Researcher: The target is a cyclase from the Terrabacteria group, possibly just one domain of it: MSYVVFRAKVADYDTWKQVFDEDATDRKSGGSEGGQLFRDASDPNLVFILFKWDLDKAREYGQSQHLQKKMQEAGVTEAPDIFFMEEVGQLSS

The starting nanobody, numbered sequentially along its chain, is: QVQLQESGGGLVQAGGSLRLSCAVSGITVSDYALYWYRQAPGKQRELVAIIPLKGKTHYADSAKGRFTISRDNTKNTVYLQMDNLKPEDTAVYYCNALINFEFYWGQGTQVTVSS

Predicted complex (target, then binder):
């Protein structure tokens, strides 16, 4: 099963979250099956997302004009990190 | 190809003002988020201000109330108005743009604030 990890620092979480939520329909149409959104426990402007997503579709979505435009509204303060991953196991503890 | 060129830096007395300019080519500033960063000697580069494509500008705490980011779409130029300058504002100031998940940087302009 494949996943995408997205890590970003943002200038203002609430502004970023609004832009992120506006993108939800486009992500679903682009093949995202949802995921989990996290905020760092010490830095509330550091966000981390684990998406369930077919990797070919996720790469196509990452290159789309509409995502590029959303990134111009999001207020990231560093270049984001994006990792395309395959699950290799599950841990009981 | 994208190029960003800062100007307007210099030596200024504490309490004074400077306006930095960033001439941009290769992209249209009205289509991109634009940023100012600064780096003092021996320190990490830090965010100063963001003017996003839409929505409100953002300022680092050290800049709020003293600095103003703006853009002039007809000149394809981004500005940083810096008022009430302090010696702690001494740094190389860089403008940059976020393009395809990467930051593109200018060469920087030196601002030196004497007490």
């Amino acid at each position: 099963m494949s996943y995408v990890v997205f890590r970003a620092k943002v200038a203002d979480y609430d502004t970023w979250k609004q832009v992120f939520d506006e993108d939800a329909t486009d992500r679903k149409s682009g093949g995202s099956e949802g995921g989990q959104l996290f905020r760092d426990a010490s830095d509330p402007n550091l966000v981390f997302i684990l998406f369930k997503w077919d990797l070919d579709k996720a790469r196509e979505y990452g290159q789309s004009q509409h995502l590029q435009k959303k990134m111009q509204e999001a207020g990231v303060t560093e270049a984001p990190d994006i990792f395309f991953m395959e699950e290799v196991g599950q841990l009981s503890s | 190809q994208v190029q960003l060129q800062e100007s307007g830096g210099g030596l200024v007395q504490a309490g004074g003002s400077l306006r930095l300019s960033c001439a941009v080519s290769g992209i249209t500033v009205s289509d991109y988020a634009l940023y100012w960063y600064r780096q003092a000697p021996g320190k990490q580069r830090e965010l100063v201000a963001i003017i996003p494509l839409k929505g409100k500008t953002h300022y680092a705490d050290s800049a709020k109330g003293r600095f103003t980011i703006s853009r002039d779409n007809t000149k394809n130029t981004v500005y940083l108005q810096m008022d009430n300058l302090k010696p702690e504002d001494t740094a190389v100031y860089y403008c940059n743009a976020l393009i395809n998940f990467e930051f593109y940087w200018g060469q920087g302009t030196q601002v030196t604030v004497s007490s």

Modeller: All structures and binding changes here are computed predictions, not measurements.

Researcher: The first trial is F101Y, in the binder's CDR3. F101 rests against the target's L67, Q68, M71, P80 and I82. Could this weaken the interaction?

Modeller: Unlikely; it is predicted to strengthen it. Tyrosine keeps most of that packing and hydrogen-bonds to the backbone of target G62, while binder N100 gains a hydrogen bond to target Q68. The hydroxyl probably adds a polar anchor while the ring still covers the nonpolar patch. This variant becomes the template for further substitutions.

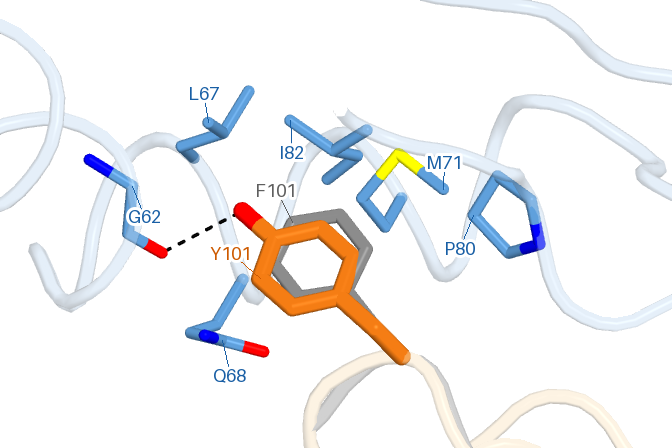
F101Y, with the old side chain in gray, the new one in orange, and target residues including G62, M71, P80 and I82 in blue. In every panel, a dashed line is a polar contact in that particular model; the text follows the consensus of the predictions, so the two can differ.

Researcher: Also in CDR3, L98 touches target M71 and V76, with a backbone hydrogen bond to Q72, and N100 bonds to target Q68. Does L98F+N100I sacrifice binding strength?

Modeller: Yes, predicted strength falls, so the template stays. F98 adds contact with target P80, but I100 merely leans on Q68, and binder Y101 loses P80 and I82. The missing hydrogen bond may matter, though the two effects aren't separated.

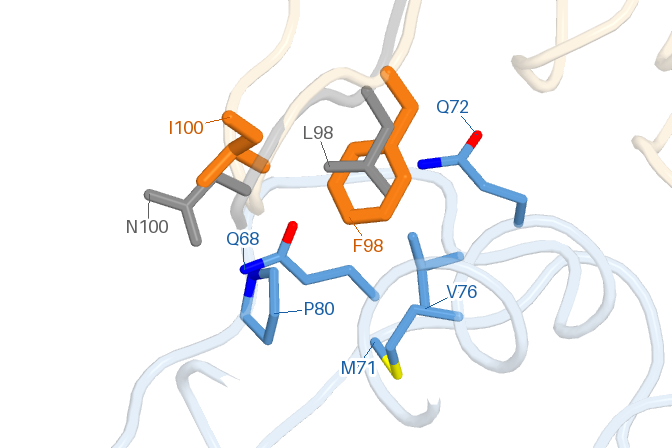
L98F+N100I with target Q68, M71, Q72, V76 and P80.

Researcher: Y32 in CDR1 lies against target Q72, and L98 against M71 and V76. Tell me if Y32E+L98M compromises binding.

Modeller: Yes, badly in the prediction. E32 hydrogen-bonds to Q72, but M98 no longer reaches V76. Binder F103 also loses V76, and Y101 loses target I82. The new bond apparently cannot make up for looser nonpolar packing.

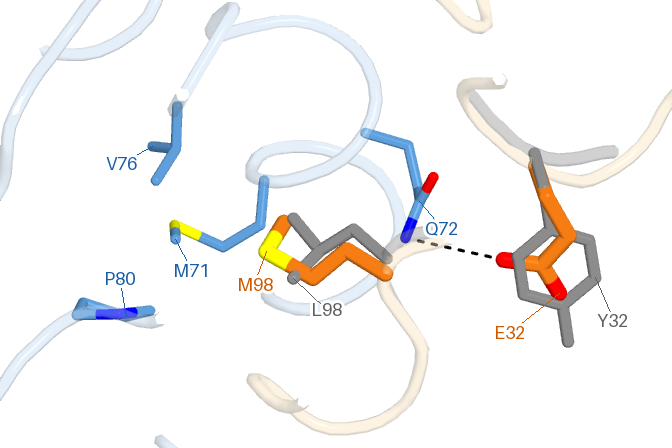
Y32E+L98M with target M71, Q72, V76 and P80.

Researcher: L53 in CDR2 touches target K69 and Q72, bonding backbone to backbone with Q72. F103 in CDR3 covers target V76, T77 and E78. With L53G+F103I, would the binder hold on more firmly?

Modeller: No, it is expected to hold far less firmly, and no reliable bound arrangement emerges. Glycine removes a side chain and loosens the loop, while isoleucine replaces a broad ring with a compact branch. Either could be responsible.

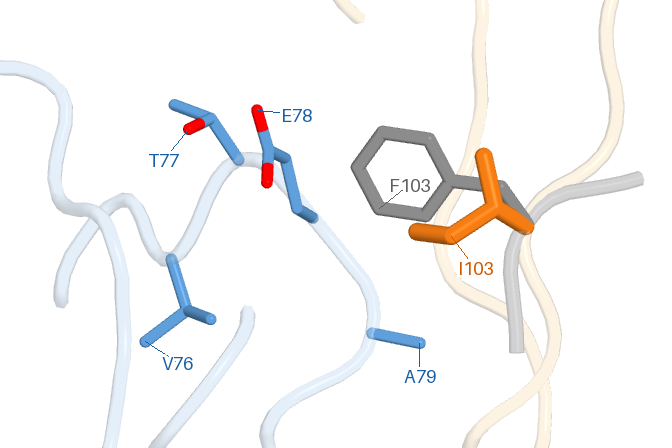
The F103I substitution of L53G+F103I, with target V76, T77, E78 and A79.

Researcher: P52 in CDR2 only grazes target Q72, while Y101 spans the nonpolar patch and bonds to G62. Is the P52Q+Y101I variant a stronger binder?

Modeller: No, it is predicted to be much weaker. Q52 bonds to the backbone of target E73, and I101 retains M71, P80 and I82 but loses G62 and Q68. The binder shifts, and its L53 gives up the backbone bond to Q72. Losing anchors in two loops probably outweighs the gain.

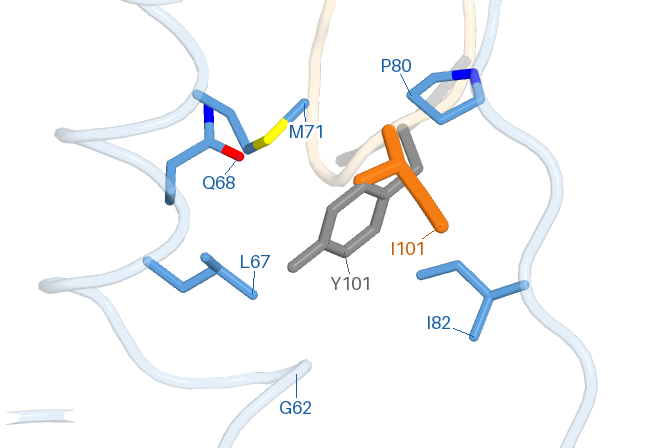
The Y101I substitution of P52Q+Y101I, with target G62, Q68, M71, P80 and I82.

Researcher: Could F103H alone, replacing the ring over target V76, T77 and E78, weaken the interaction?

Modeller: Yes, it likely weakens it greatly, leaving no dependable placement on the target. Histidine is aromatic but smaller and more polar, so this site seems to need phenylalanine's broad nonpolar face.

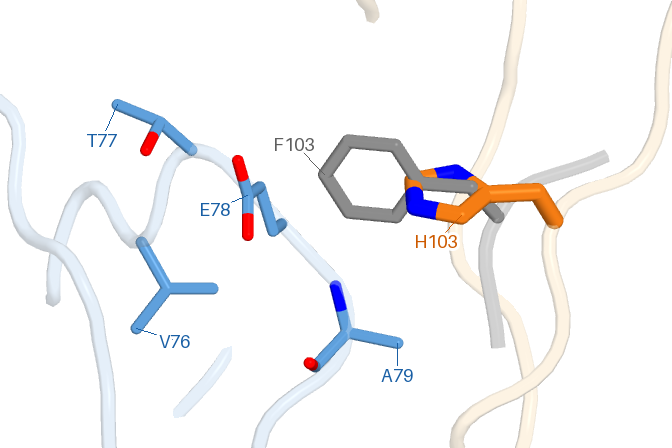
F103H with target V76, T77, E78 and A79.

Researcher: L98 and Y101 both touch target M71, and Y101 also bonds to G62. Does L98I+Y101H sacrifice binding strength?

Modeller: Yes, a great deal in the prediction, and the complex is too uncertain to read contacts from. Isoleucine branches closer to the backbone than leucine, and histidine lacks tyrosine's reach. Either might spoil the fit around M71.

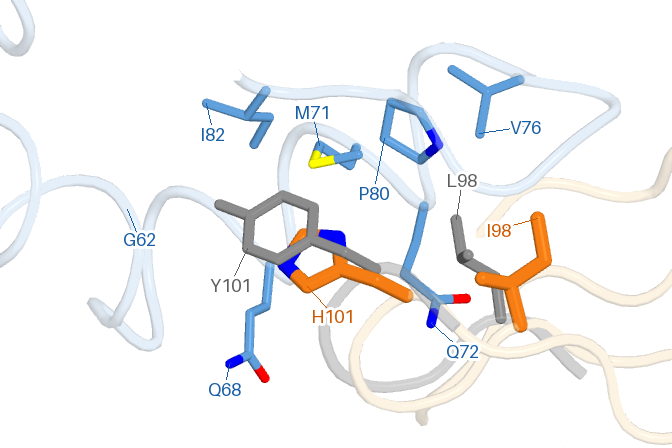
L98I+Y101H with target G62, M71, Q72, V76, P80 and I82.

Researcher: Back to N100, which hydrogen-bonds to target Q68. Tell me if N100F compromises binding.

Modeller: Yes, predicted binding is weaker. F100 lies against target Q63 and Q68 and makes a backbone bond to Q68, but its side chain cannot hydrogen-bond. Together with the N100I variant, this suggests that these glutamines suit a small polar partner better than a hydrophobic one.

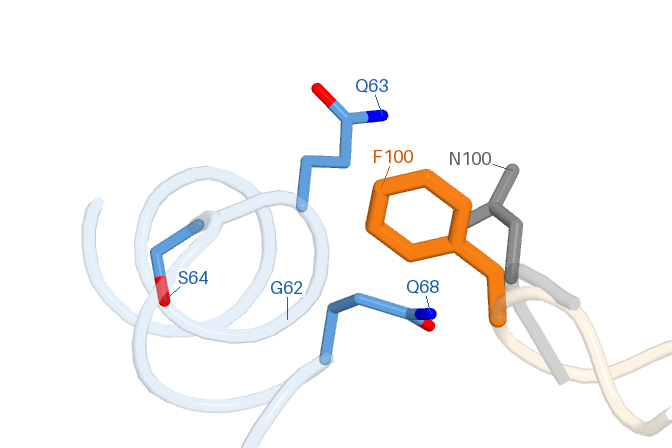
N100F with target G62, Q63, S64 and Q68.

Researcher: Y32 and L98 both meet target Q72, the latter through a backbone bond. Would Y32D+L98I give a firmer hold?

Modeller: No, the modelled hold is far weaker, with no trustworthy docking. Both variants containing L98I fare badly, as do both with an acid at binder position 32. Each is suspect, but neither appears alone.

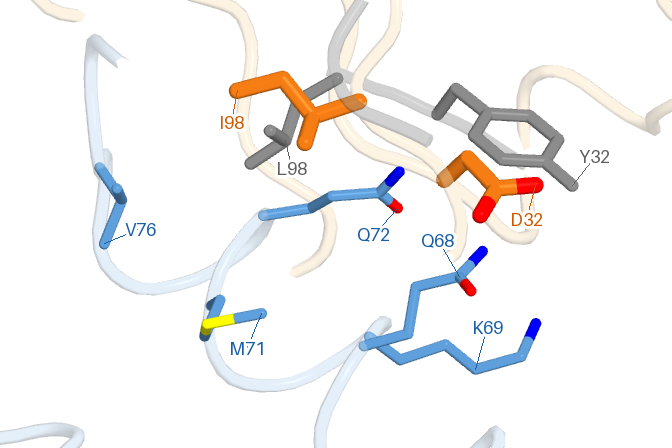
Y32D+L98I with target Q68, K69, M71, Q72 and V76.

Researcher: Take the same two residues, Y32 against target Q72 and L98 against M71 and V76. Is the Y32R+L98F variant a stronger binder?

Modeller: Yes, it is predicted to be stronger, and it becomes the template. R32 still rests on Q72. F98 keeps M71 and the backbone bond to Q72, trading V76 for P80. Binder Y35 gains packing on target V76, and F103 on A79. The larger ring may fill the patch better, and arginine may suit this acidic target, but the credit belongs to the pair.

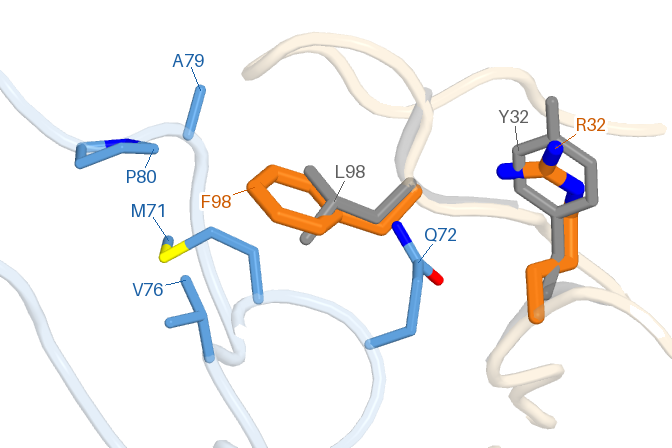
Y32R+L98F with target M71, Q72, V76, A79 and P80.

Researcher: Now Y101 touches target G62, M71, P80 and I82, and F103 touches T77, E78 and A79. Could Y101I+F103V weaken the interaction?

Modeller: Yes, it likely weakens it severely, and no credible binding mode remains. Two short, branched side chains probably cannot cover the surface that the rings do, and isoleucine has no hydroxyl for G62.

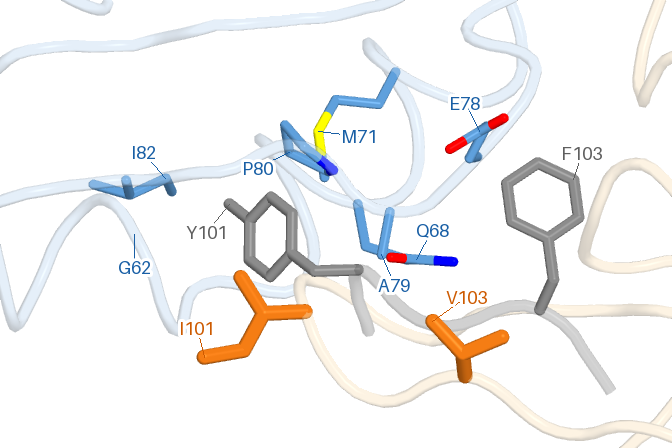
Y101I+F103V with target G62, M71, E78, A79, P80 and I82.

Researcher: Y101F+F103Y moves the hydroxyl from the ring at target G62 to the ring at T77, E78 and A79. Does that sacrifice binding strength?

Modeller: Yes, the predicted loss is large, and the binder's placement is uncertain. Since the starting design docks with F101, suspicion falls on a poorly accommodated hydroxyl at 103. Losing the G62 bond may contribute too.

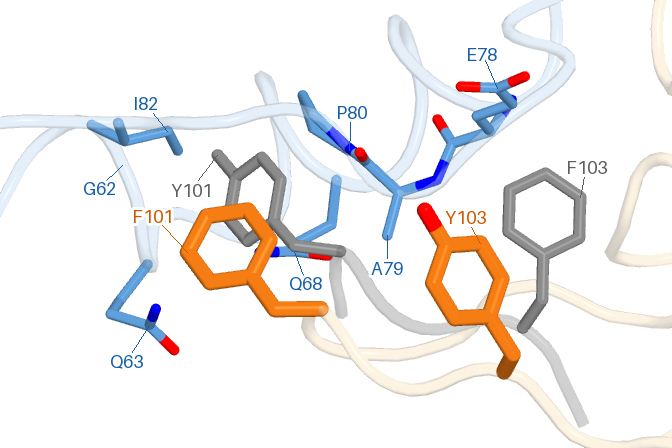
Y101F+F103Y laid onto the template's pose, with target G62, E78, A79, P80 and I82.

Researcher: L53 rests on target K69 and Q72 and has a backbone bond to Q72. Tell me if L53K compromises binding.

Modeller: Yes, heavily in the prediction. K53 forms a salt bridge with target E73 but abandons K69 and Q72. Binder K54 loses its packing on E73, and A33 changes its grip on Q72. An exposed salt bridge, competing with water, probably cannot replace leucine's packing and backbone bond.

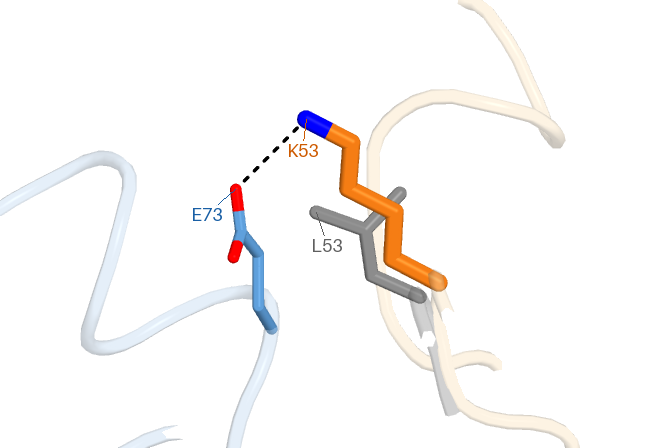
L53K with target E73, the old binder laid onto the new pose.

Researcher: R32 touches target Q72, and K54 in CDR2 touches E73. With R32Y+K54G, would the binder hold on more firmly?

Modeller: No, about as firmly as before in the prediction, so the template stays. Y32 rests on Q72, and G54 makes no lasting contact. Unless the effects cancel, neither positive charge is essential. That hints that L98F matters more than Y32R in the earlier gain.

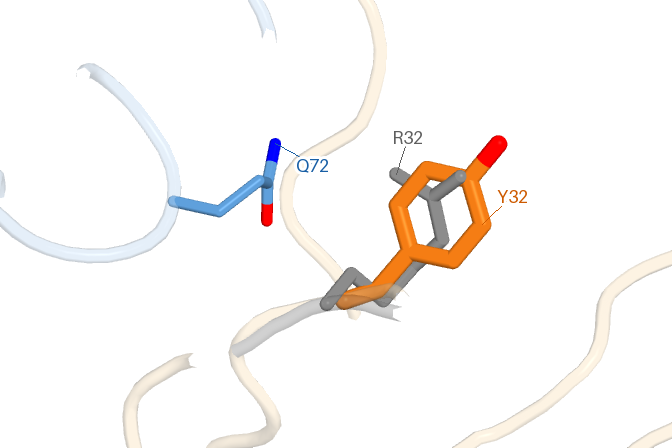
The R32Y substitution of R32Y+K54G, with target Q72.

Researcher: In CDR1, A33 touches target Q72 and bonds to it through the backbone. Y35 lies against target V76 and hydrogen-bonds to its backbone. Is the A33V+Y35W variant a stronger binder?

Modeller: No, it is predicted to be far weaker, with no convincing complex. Both side chains grow, which may crowd the interface, and tryptophan lacks the hydroxyl for V76.

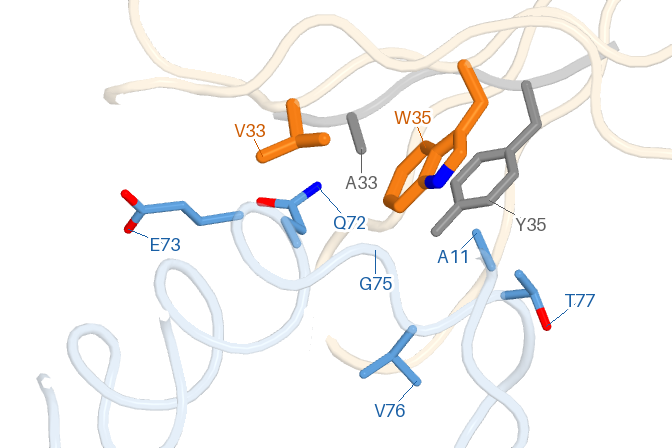
A33V+Y35W with target Q72, E73, G75, V76 and T77.

Researcher: Could Y35A alone, shortening the side chain that meets target V76, weaken the interaction?

Modeller: Yes, it likely weakens it drastically, and the binder finds no well-defined position. Alanine removes both ring and hydroxyl. With the tryptophan variant, this suggests a need for tyrosine's particular shape and hydrogen bond.

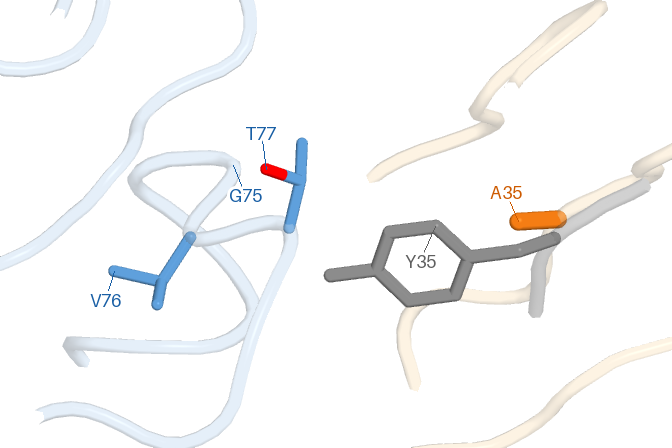
Y35A with target G75, V76 and T77.

Researcher: In CDR2, P52 skims target Q72, and H58 touches A11. Does P52L+H58F sacrifice binding strength?

Modeller: No, predicted strength improves, and both substitutions are carried forward. L52 settles against target E73, and F58 spreads over A11, D12 and T15. Binder L53 also gains E73 and K56 hydrogen-bonds to T15, though A33 loses its packing on Q72. The pair probably widens the interface while preserving its backbone anchors.

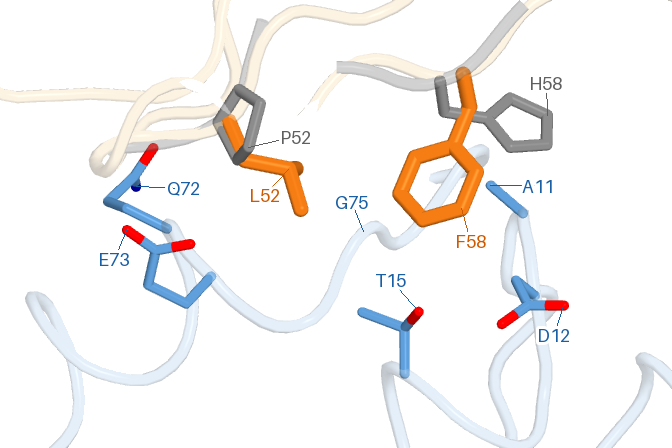
P52L+H58F with target A11, D12, T15, Q72, E73 and G75.

Researcher: Which design is best overall?

Modeller: The one carrying Y32R+P52L+H58F+L98F+F101Y. It is predicted to bind far better than the start, with a confidently modelled interface.

Its sequence is: QVQLQESGGGLVQAGGSLRLSCAVSGITVSDRALYWYRQAPGKQRELVAIILLKGKTFYADSAKGRFTISRDNTKNTVYLQMDNLKPEDTAVYYCNAFINYEFYWGQGTQVTVSS

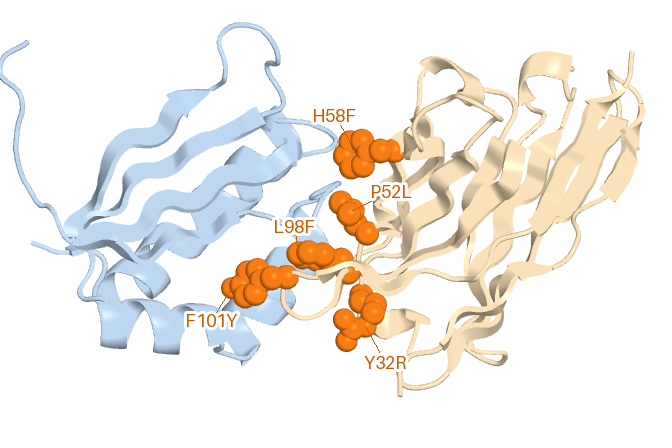
The whole final complex, with the target in pale blue, the binder in pale orange and the changed side chains as orange spheres.

Researcher: What does this target want from a binder?

Modeller: The predictions favor aromatic rings in CDR3: phenylalanine at 98 over target M71 and P80, tyrosine at 101 reaching the G62 backbone, and phenylalanine at 103 along V76 to A79. Between them, a polar N100 suits target Q68.

They also favor keeping the hydrogen bonds from binder Y35 and framework Y37 to the backbones of target V76 and T77, and those from the binder's backbone at 33, 53 and 98 to target Q72. In CDR2, leucine suits 53, while L52 and F58 together extend the packing to target E73 and the area around A11 and T15. Binder positions 32 and 54 look more tolerant.

They disfavor replacing Y35, putting histidine at 103, a hydrophobic residue at 100, or lysine at 53. On the weaker evidence of paired substitutions, they also disfavor acids at 32, isoleucine or methionine at 98, smaller side chains at 101, and isoleucine, valine or tyrosine at 103. In these models, a new polar contact helps when the packing around it survives.